The target was an L,D-transpeptidase from Amycolatopsis.

Target sequence: MTTAPPPSSVSSAPKPTTSTPKKTTTTPKKTTTKPAASPAVPCTVTEGACVDISAKKAWLLSGGKVVYGPVSITTGRKGYPTPAGTFNVLYKEKMHYSKEFDDAEMPNSVFFYPGDAFHTGSLSTPSHGCVHLSSSASLKFFNTLGVGDPVQVVP

Starting binder sequence: QRVRVSEERIELILRYMREKFIGFPFTDKMLRELREALEKLRREGKLYTKNEAISEAFRMWSEKNGFPQ

Here is the predicted structure of the unmutated complex.
């Protein structure tokens, strides 16, 4: 009569998955070693603030790197454009009251052009030239930007 | 650090402002008014850093000229 077959004739050969046994000669692991700095900001300054009017975005920069942002903004309405160019922070006021607009509050004001500042304001309503930021973003801009820091505004 | 705003320091500050703040013109009127603001700081006798004095001068100038915000 037949002998009971042994339960295992061979060790299970794990079929090697041919998923990707070979690394490409293009082991450009260098891509993971690139600095975290984003080259996508539309500004040429390496410090201060970058404002992109058309994209409705702003950033803070230091050492050629983005250190904060992108954040959403609104800027000047038709007829009251936010000036484009490269400017500097002129002065800051923790709370500014606009005398031209019935003492409207301008929290965390950072003036970079006569009559134009970053400040807390609506992100859905265009300004009369200022750069509106959320409360948290305006606080970050206020605490990070100093007098003389570049502010570049691109259309 | 904070130092007195002397007559000599006013001239250095105004030159620095013209060289550093390049995004708008410094008209003769604007420069005269910025000088007047710095002269007020000098008469007060308080100590300022360069950046504090510049900030105060621009703030006083902006208020005087009633720029919209």
């Amino acid at each position: 009569m037949t002998t009971a077959p042994p339960p295992s004739s061979v060790s299970s050969a794990p079929k090697p998955t041919t998923s990707t046994p070979k690394k490409t000669t293009t082991t450009p692991k260098k891509t993971t070693t690139k600095p975290a700095a984003s080259p996508a900001v539309p500004c040429t300054v390496t410090e201060g603030a970058c404002v992109d009017i058309s994209a409705k975005k702003a950033w803070l920069l230091s050492g050629g790197k983005v250190v904060y942002g992108p954040v959403s903004i609104t800027t000047g309405r038709k007829g009251y454009p936010t000036p484009a160019g490269t400017f500097n922070v002129l002065y800051k006021e923790k709370m500014h009251y606009s005398k031209e607009f019935d003492d409207a509050e301008m929290p965390n004001s950072v003036f970079f052009y006569p009559g134009d500042a970053f400040h807390t304001g609506s992100l859905s309503t265009p300004s009369h030239g200022c750069v509106h930021l959320s409360s948290s973003a305006s606080l970050k801009f206020f605490n990070t930007l100093g007098v003389g820091d570049p502010v570049q505004v691109v259309p | 650090q904070r130092v007195r705003v002397s007559e000599e320091r006013i001239e250095l500050i105004l030159r620095y402002m013209r060289e550093k703040f390049i995004g708008f013109p410094f008209t003769d009127k604007m420069l005269r008014e910025l000088r007047e603001a710095l002269e007020k700081l000098r008469r007060e006798g308080k100590l300022y850093t360069k950046n504090e004095a510049i900030s105060e001068a621009f703030r006083m100038w902006s208020e005087k000229n009633g720029f919209p915000q």

All structures and effects on binding described here were computed predictions, plausible estimates rather than measurements.

For the first mutant, F67H, the predicted strength of binding grew. In the loop after binder helix 3, F67 had rested on target P114, and histidine kept that contact while also reaching G115. Elsewhere, binder F24 gained target Y113, and binder N51 left target V147. A smaller, more polar ring may have suited the exposed backbone of this target loop. The mutant became the working design.

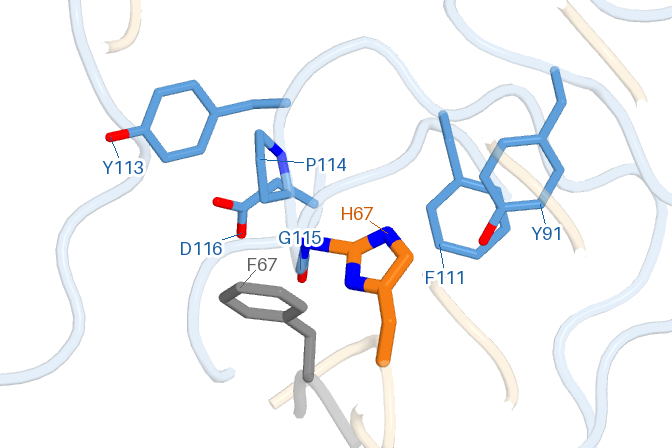
F67H is shown near target Y113, P114 and G115, with the old side chain in gray, the new one in orange and target residues in blue. The close-ups each come from a single predicted structure, whose polar contacts are dashed; the text follows the consensus of the predictions, so the two can differ.

Checked by computation, K20Q/Q69V looked like a large downgrade. K20, in binder helix 1, had only grazed target N88 and G148, and the C-terminal Q69 had grazed target G115. The mutant had no reliable bound arrangement. Such light contacts did not explain the loss, and neither substitution could be blamed separately. Both were discarded.

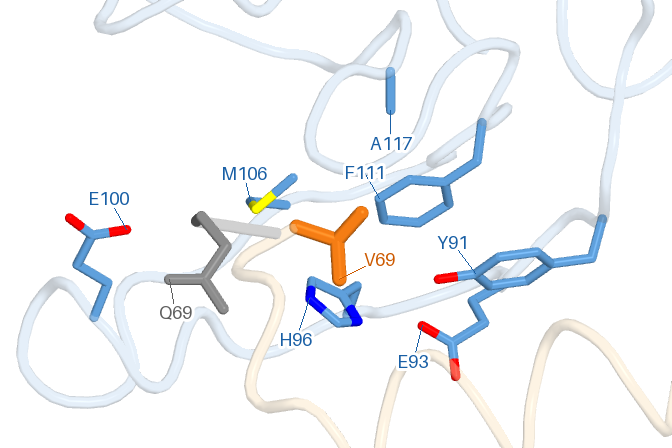
Q69V is shown near target H96, M106 and F111, with the mutant laid onto the earlier design's pose.

K20Q/L47E in the binder greatly weakened predicted binding, again leaving no dependable pose. Loop residue L47 had made no lasting contact with the target. The pair removed a positive charge and added a negative one, which might have disturbed the binder's fold or its electrostatics. K20Q was common to both failures, but it was never tested alone. The working design was unchanged.

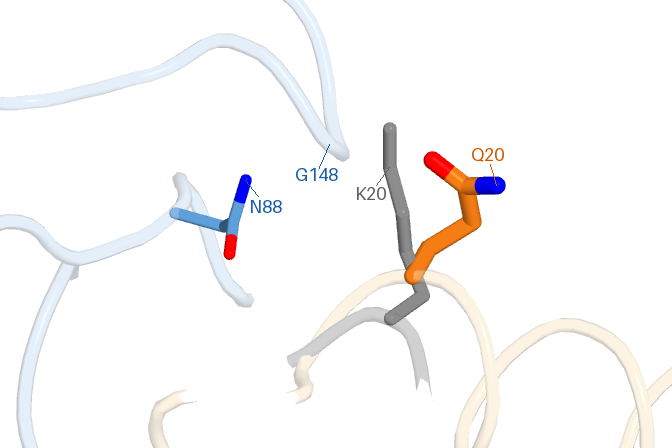
K20Q is shown beside target N88 and G148.

What F24Y did to predicted binding, relative to the working design, was improve it greatly. In the loop after binder helix 1, phenylalanine had lain against target L90, Y113 and P114. Tyrosine instead packed against F87, N88 and L90 and hydrogen-bonded to the backbone of N88 and F112. The pose shifted, bringing binder S62 against target P114 and relieving the close approach of two negative charges, binder E63 and target E93. Target Y91 lost its packing with binder F58 and its hydrogen bond with S62. The added hydroxyl probably repaid those losses by anchoring the ring to backbone groups that phenylalanine could not hydrogen-bond. F24Y was carried forward.

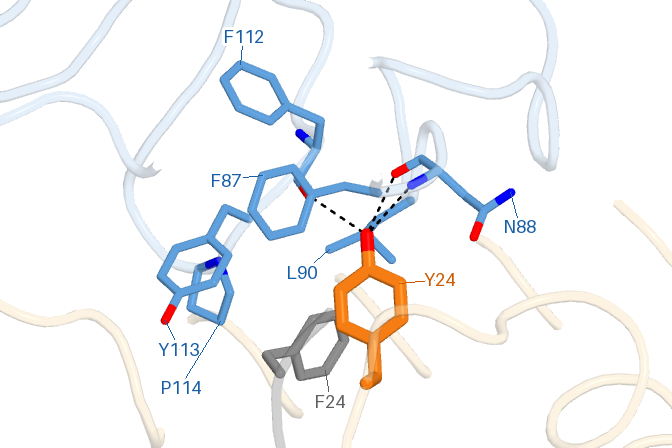
F24Y is shown among target F87, N88, L90, F112, Y113 and P114.

Relative to the working design, Y24L weakened the modelled association. Leucine touched only target P114, giving up tyrosine's packing and backbone hydrogen bonds. Binder F58 regained target Y91 and binder R59 met target E93, while binder S62 lost target P114. Hydrophobicity alone was apparently a poor replacement for a ring with a polar tip, and Y24 was retained.

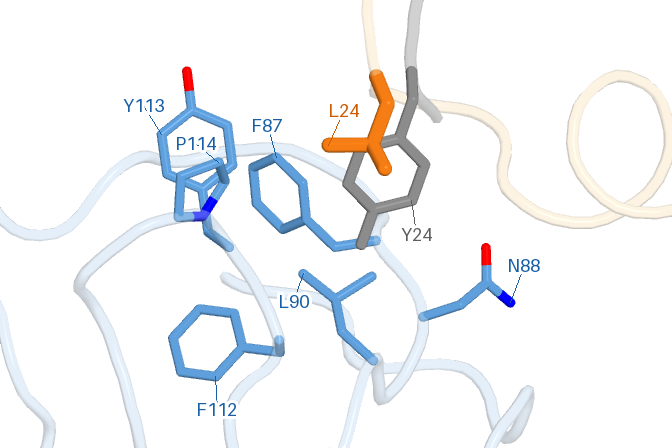
Y24L is shown among target F87, N88, L90, F112 and P114.

For the S62W mutant, the predicted strength of binding shrank sharply. The serine, on binder helix 3, had sat against target Y91 and P114, and with tryptophan no convincing complex emerged. The bulky indole probably could not fit where the helix lay so close to the target. The substitution was dropped.

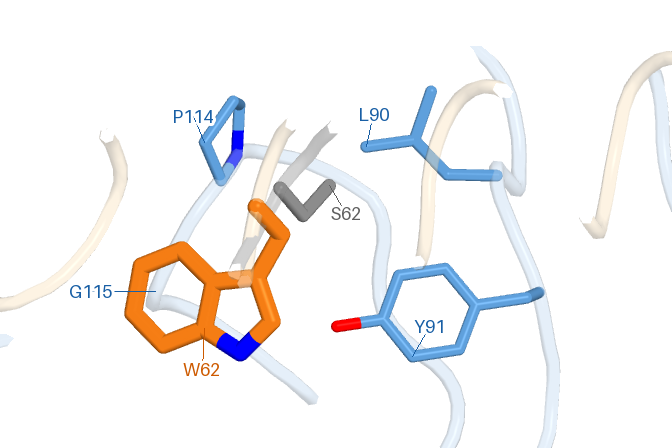
S62W is shown beside target Y91 and P114.

In silico, F21Y/Q69R looked like a substantial step down. Tyrosine at binder loop position 21 kept phenylalanine's contacts with target N88, L90 and G148. Q69 had by then had no persistent partner, and arginine merely brushed a patch that included target H96, M106 and F111. Binder H67 gained target E100, while binder S55 lost target Y91. Neither the new hydroxyl nor the new charge found a polar partner, so the cost of shedding water may have gone unpaid, although the two effects were not separated. Neither substitution was kept.

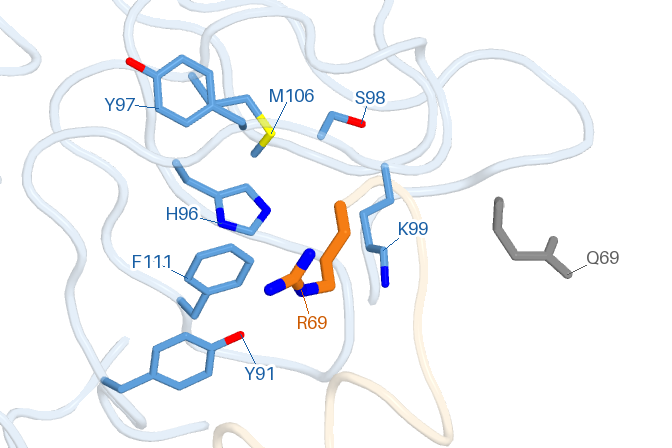
Q69R is shown near target H96, Y97, S98, M106 and F111, with the old binder laid onto the new pose.

I22V in the binder left predicted binding about as it was. Both residues made only glancing contact with target N88 from this loop position, and binder H67 picked up target E100. The methyl group removed from isoleucine seemed to have contributed little. The working design kept I22.

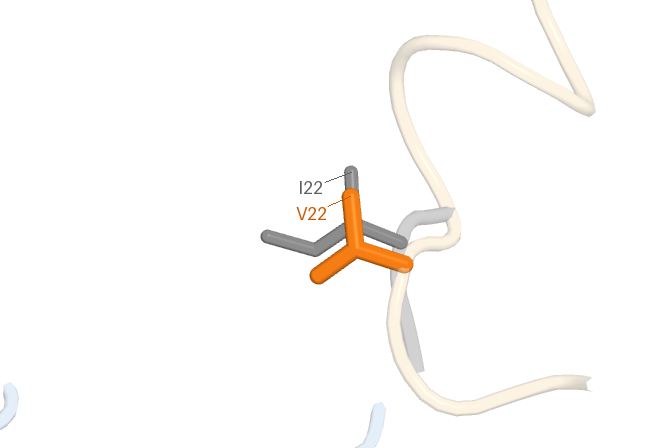
I22V is shown with no target residue close enough to be drawn.

The predicted effect of F58I was to reduce binding severely. F58 had extended from binder helix 3 onto target L90, the same residue contacted by binder F21 and Y24, and the mutant could not be placed with confidence. Isoleucine is shorter and branches next to the backbone, so it may have left a gap in this hydrophobic cluster or supported the helix less well. F58 stayed.

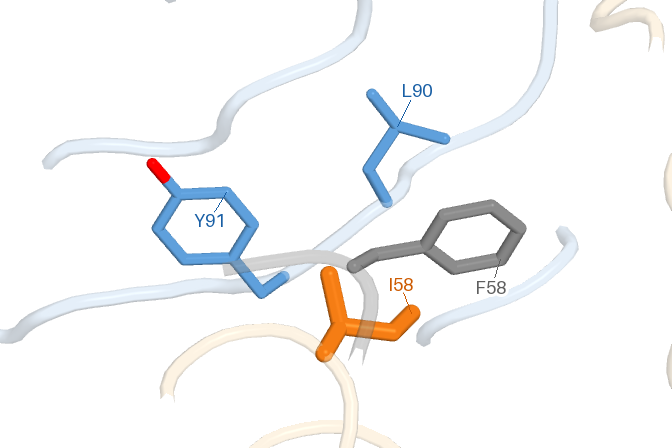
F58I is shown beside target L90 and Y91.

Compared with the working design, S62V greatly weakened the computed association. Valine still met target P114 but lost serine's contact with Y91. Together with S62W, this suggested that the site had little tolerance for a larger, less polar side chain, even a modestly larger one. Serine was retained.

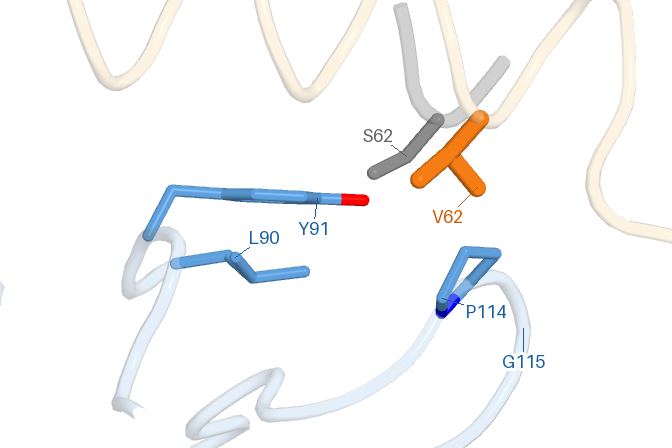
S62V is shown beside target Y91 and P114.

For K20S/Y24R, the expected strength of binding fell steeply, and no trustworthy pose remained. The pair replaced both the lysine resting on target G148 and the tyrosine anchored to the backbone of target N88 and F112. Arginine can donate hydrogen bonds, but it is charged and flexible and probably fitted the tyrosine site poorly. K20S could also have contributed, and both were set aside.

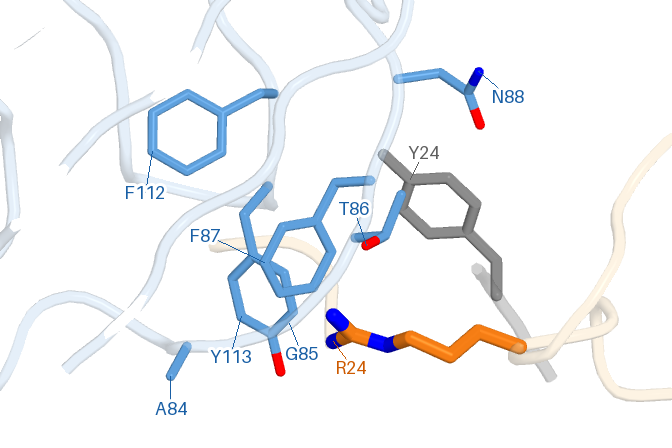
Y24R is shown near target F87, N88 and F112, with the mutant laid onto the earlier design's pose.

On computational inspection, R59K/Q69V looked like an upgrade. On binder helix 3, lysine preserved arginine's packing against target Y91 and added a salt bridge with target E93. At the C-terminus, where glutamine had held no steady contact, valine settled against target M106, F111 and G115. Its backbone hydrogen-bonded to target H96 and to the backbone of target K99. A compact nonpolar side chain plausibly suited this patch and helped fix the tail, but the credit could not be divided between the substitutions. Q69V had fared badly alongside K20Q in an earlier design, a reminder that a pair's result need not describe each member. This mutant became the working design.

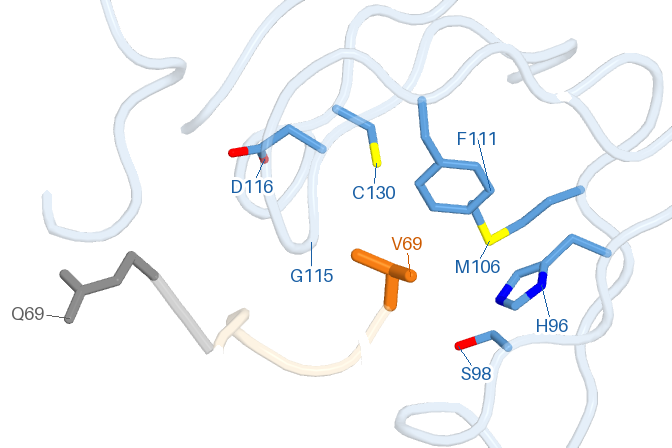
Q69V is shown near target H96, M106, F111 and G115, with the old binder laid onto the new pose.

K59V in the binder weakened predicted binding drastically, leaving the pose unresolved. Lysine had laid its aliphatic stem on target Y91 and offered its charge to target E93. Valine lacked both the length and the charge. Since arginine had also supported a bound pose, the position seemed to favor a long, basic side chain. K59 was kept.

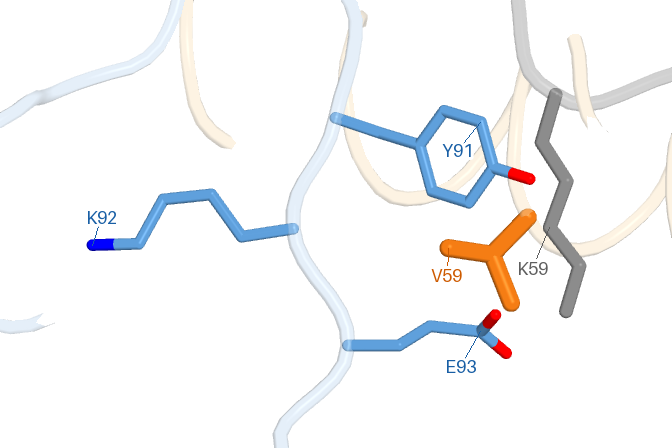
K59V is shown beside target Y91 and E93.

What N65D did to modelled binding was reduce it. The asparagine, at the end of binder helix 3, had only skimmed target P114, and aspartate made no stable contact. The pose moved, and binder V69 lost its hydrogen bond to target H96 and its packing on G115. A negative charge is generally unfavorable at a helix's C-terminal end, and here it may have unsettled the adjoining tail. The substitution was not adopted.

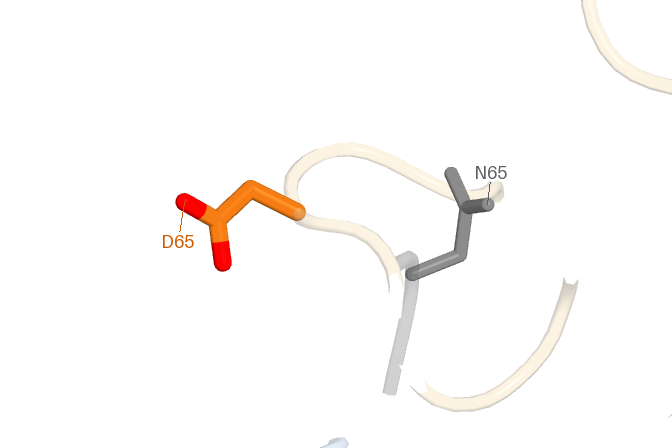
N65D is shown with the old binder laid onto the new pose and no target residue near enough to be drawn.

Relative to the working design, F21M/I54Y severely weakened the predicted association, and no credible pose was found. Binder F21 had covered target N88, L90 and G148, whereas I54, on helix 3, had just reached target V147. Flexible methionine may have filled the ring's place poorly, or tyrosine may have crowded its neighbors. The pair could not distinguish these explanations and was discarded.

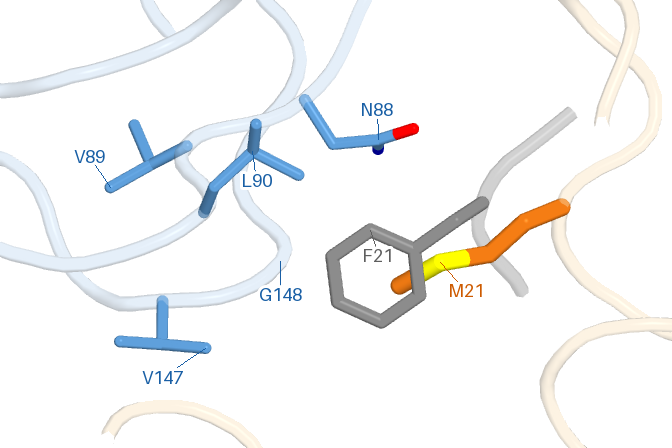
F21M is shown near target N88, L90 and G148, with the mutant laid onto the earlier design's pose.

For F21Y/Y24Q, the computed strength of binding shrank markedly. Binder Y21 held target N88 and L90 but lost G148. Binder Q24 touched target L90 and Y113 and kept the hydrogen bond to the F112 backbone, but lost the one to N88 and the packing on F87 and N88. In the shifted pose, binder P25 met target Y113 and P114, and binder N51 returned to target V147. Meanwhile, binder K20 left target G148, binder S62 left target P114, and binder V69 lost its bond to target H96. Glutamine seemed to reproduce only part of tyrosine's role, although F21Y may have shared the blame. Neither was carried forward.

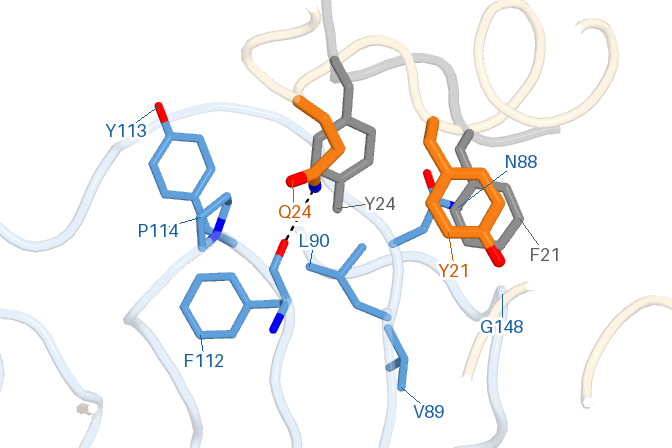
Y24Q and F21Y are shown among target N88, L90, F112, Y113 and G148.

The best design overall was therefore F24Y/R59K/F67H/Q69V, predicted to bind far better than the starting binder. Its confidently modelled interface also included a hydrogen bond from the backbone of binder I22 to target N88 and a salt bridge between binder E63 and target K99.

Final binder sequence: QRVRVSEERIELILRYMREKFIGYPFTDKMLRELREALEKLRREGKLYTKNEAISEAFKMWSEKNGHPV

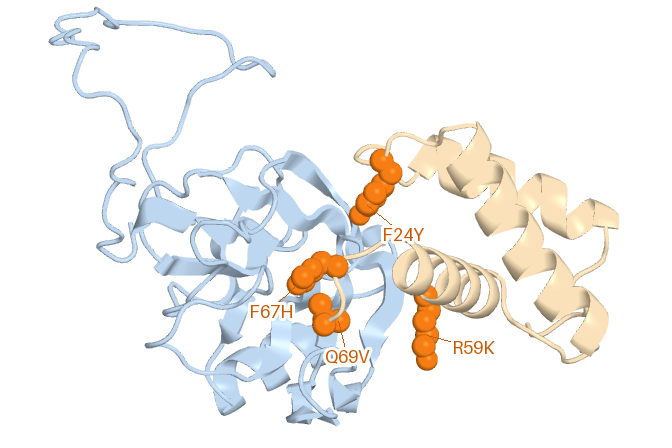
The final complex is shown with the target in pale blue, the binder in pale orange and the side chains that differ from the start as orange spheres.

For this target, the predictions favored aromatic residues at binder positions 21, 24 and 58, gathered around target L90. Tyrosine was preferred at 24, where it combined ring packing with hydrogen bonds to the target backbone at N88 and F112. Along helix 3, they favored a small serine at 62 against target P114 and a long, basic residue at 59 spanning target Y91 and E93. In the tail, histidine was preferred to phenylalanine at 67, and valine at 69, gained together with K59, fitted against target M106 and F111. The predictions argued against larger hydrophobic residues at 62, isoleucine at 58, valine at 59, aspartate at 65 and nonaromatic residues at 24. They also favored keeping K20 and F21, though less certainly, because those positions were only ever changed in pairs.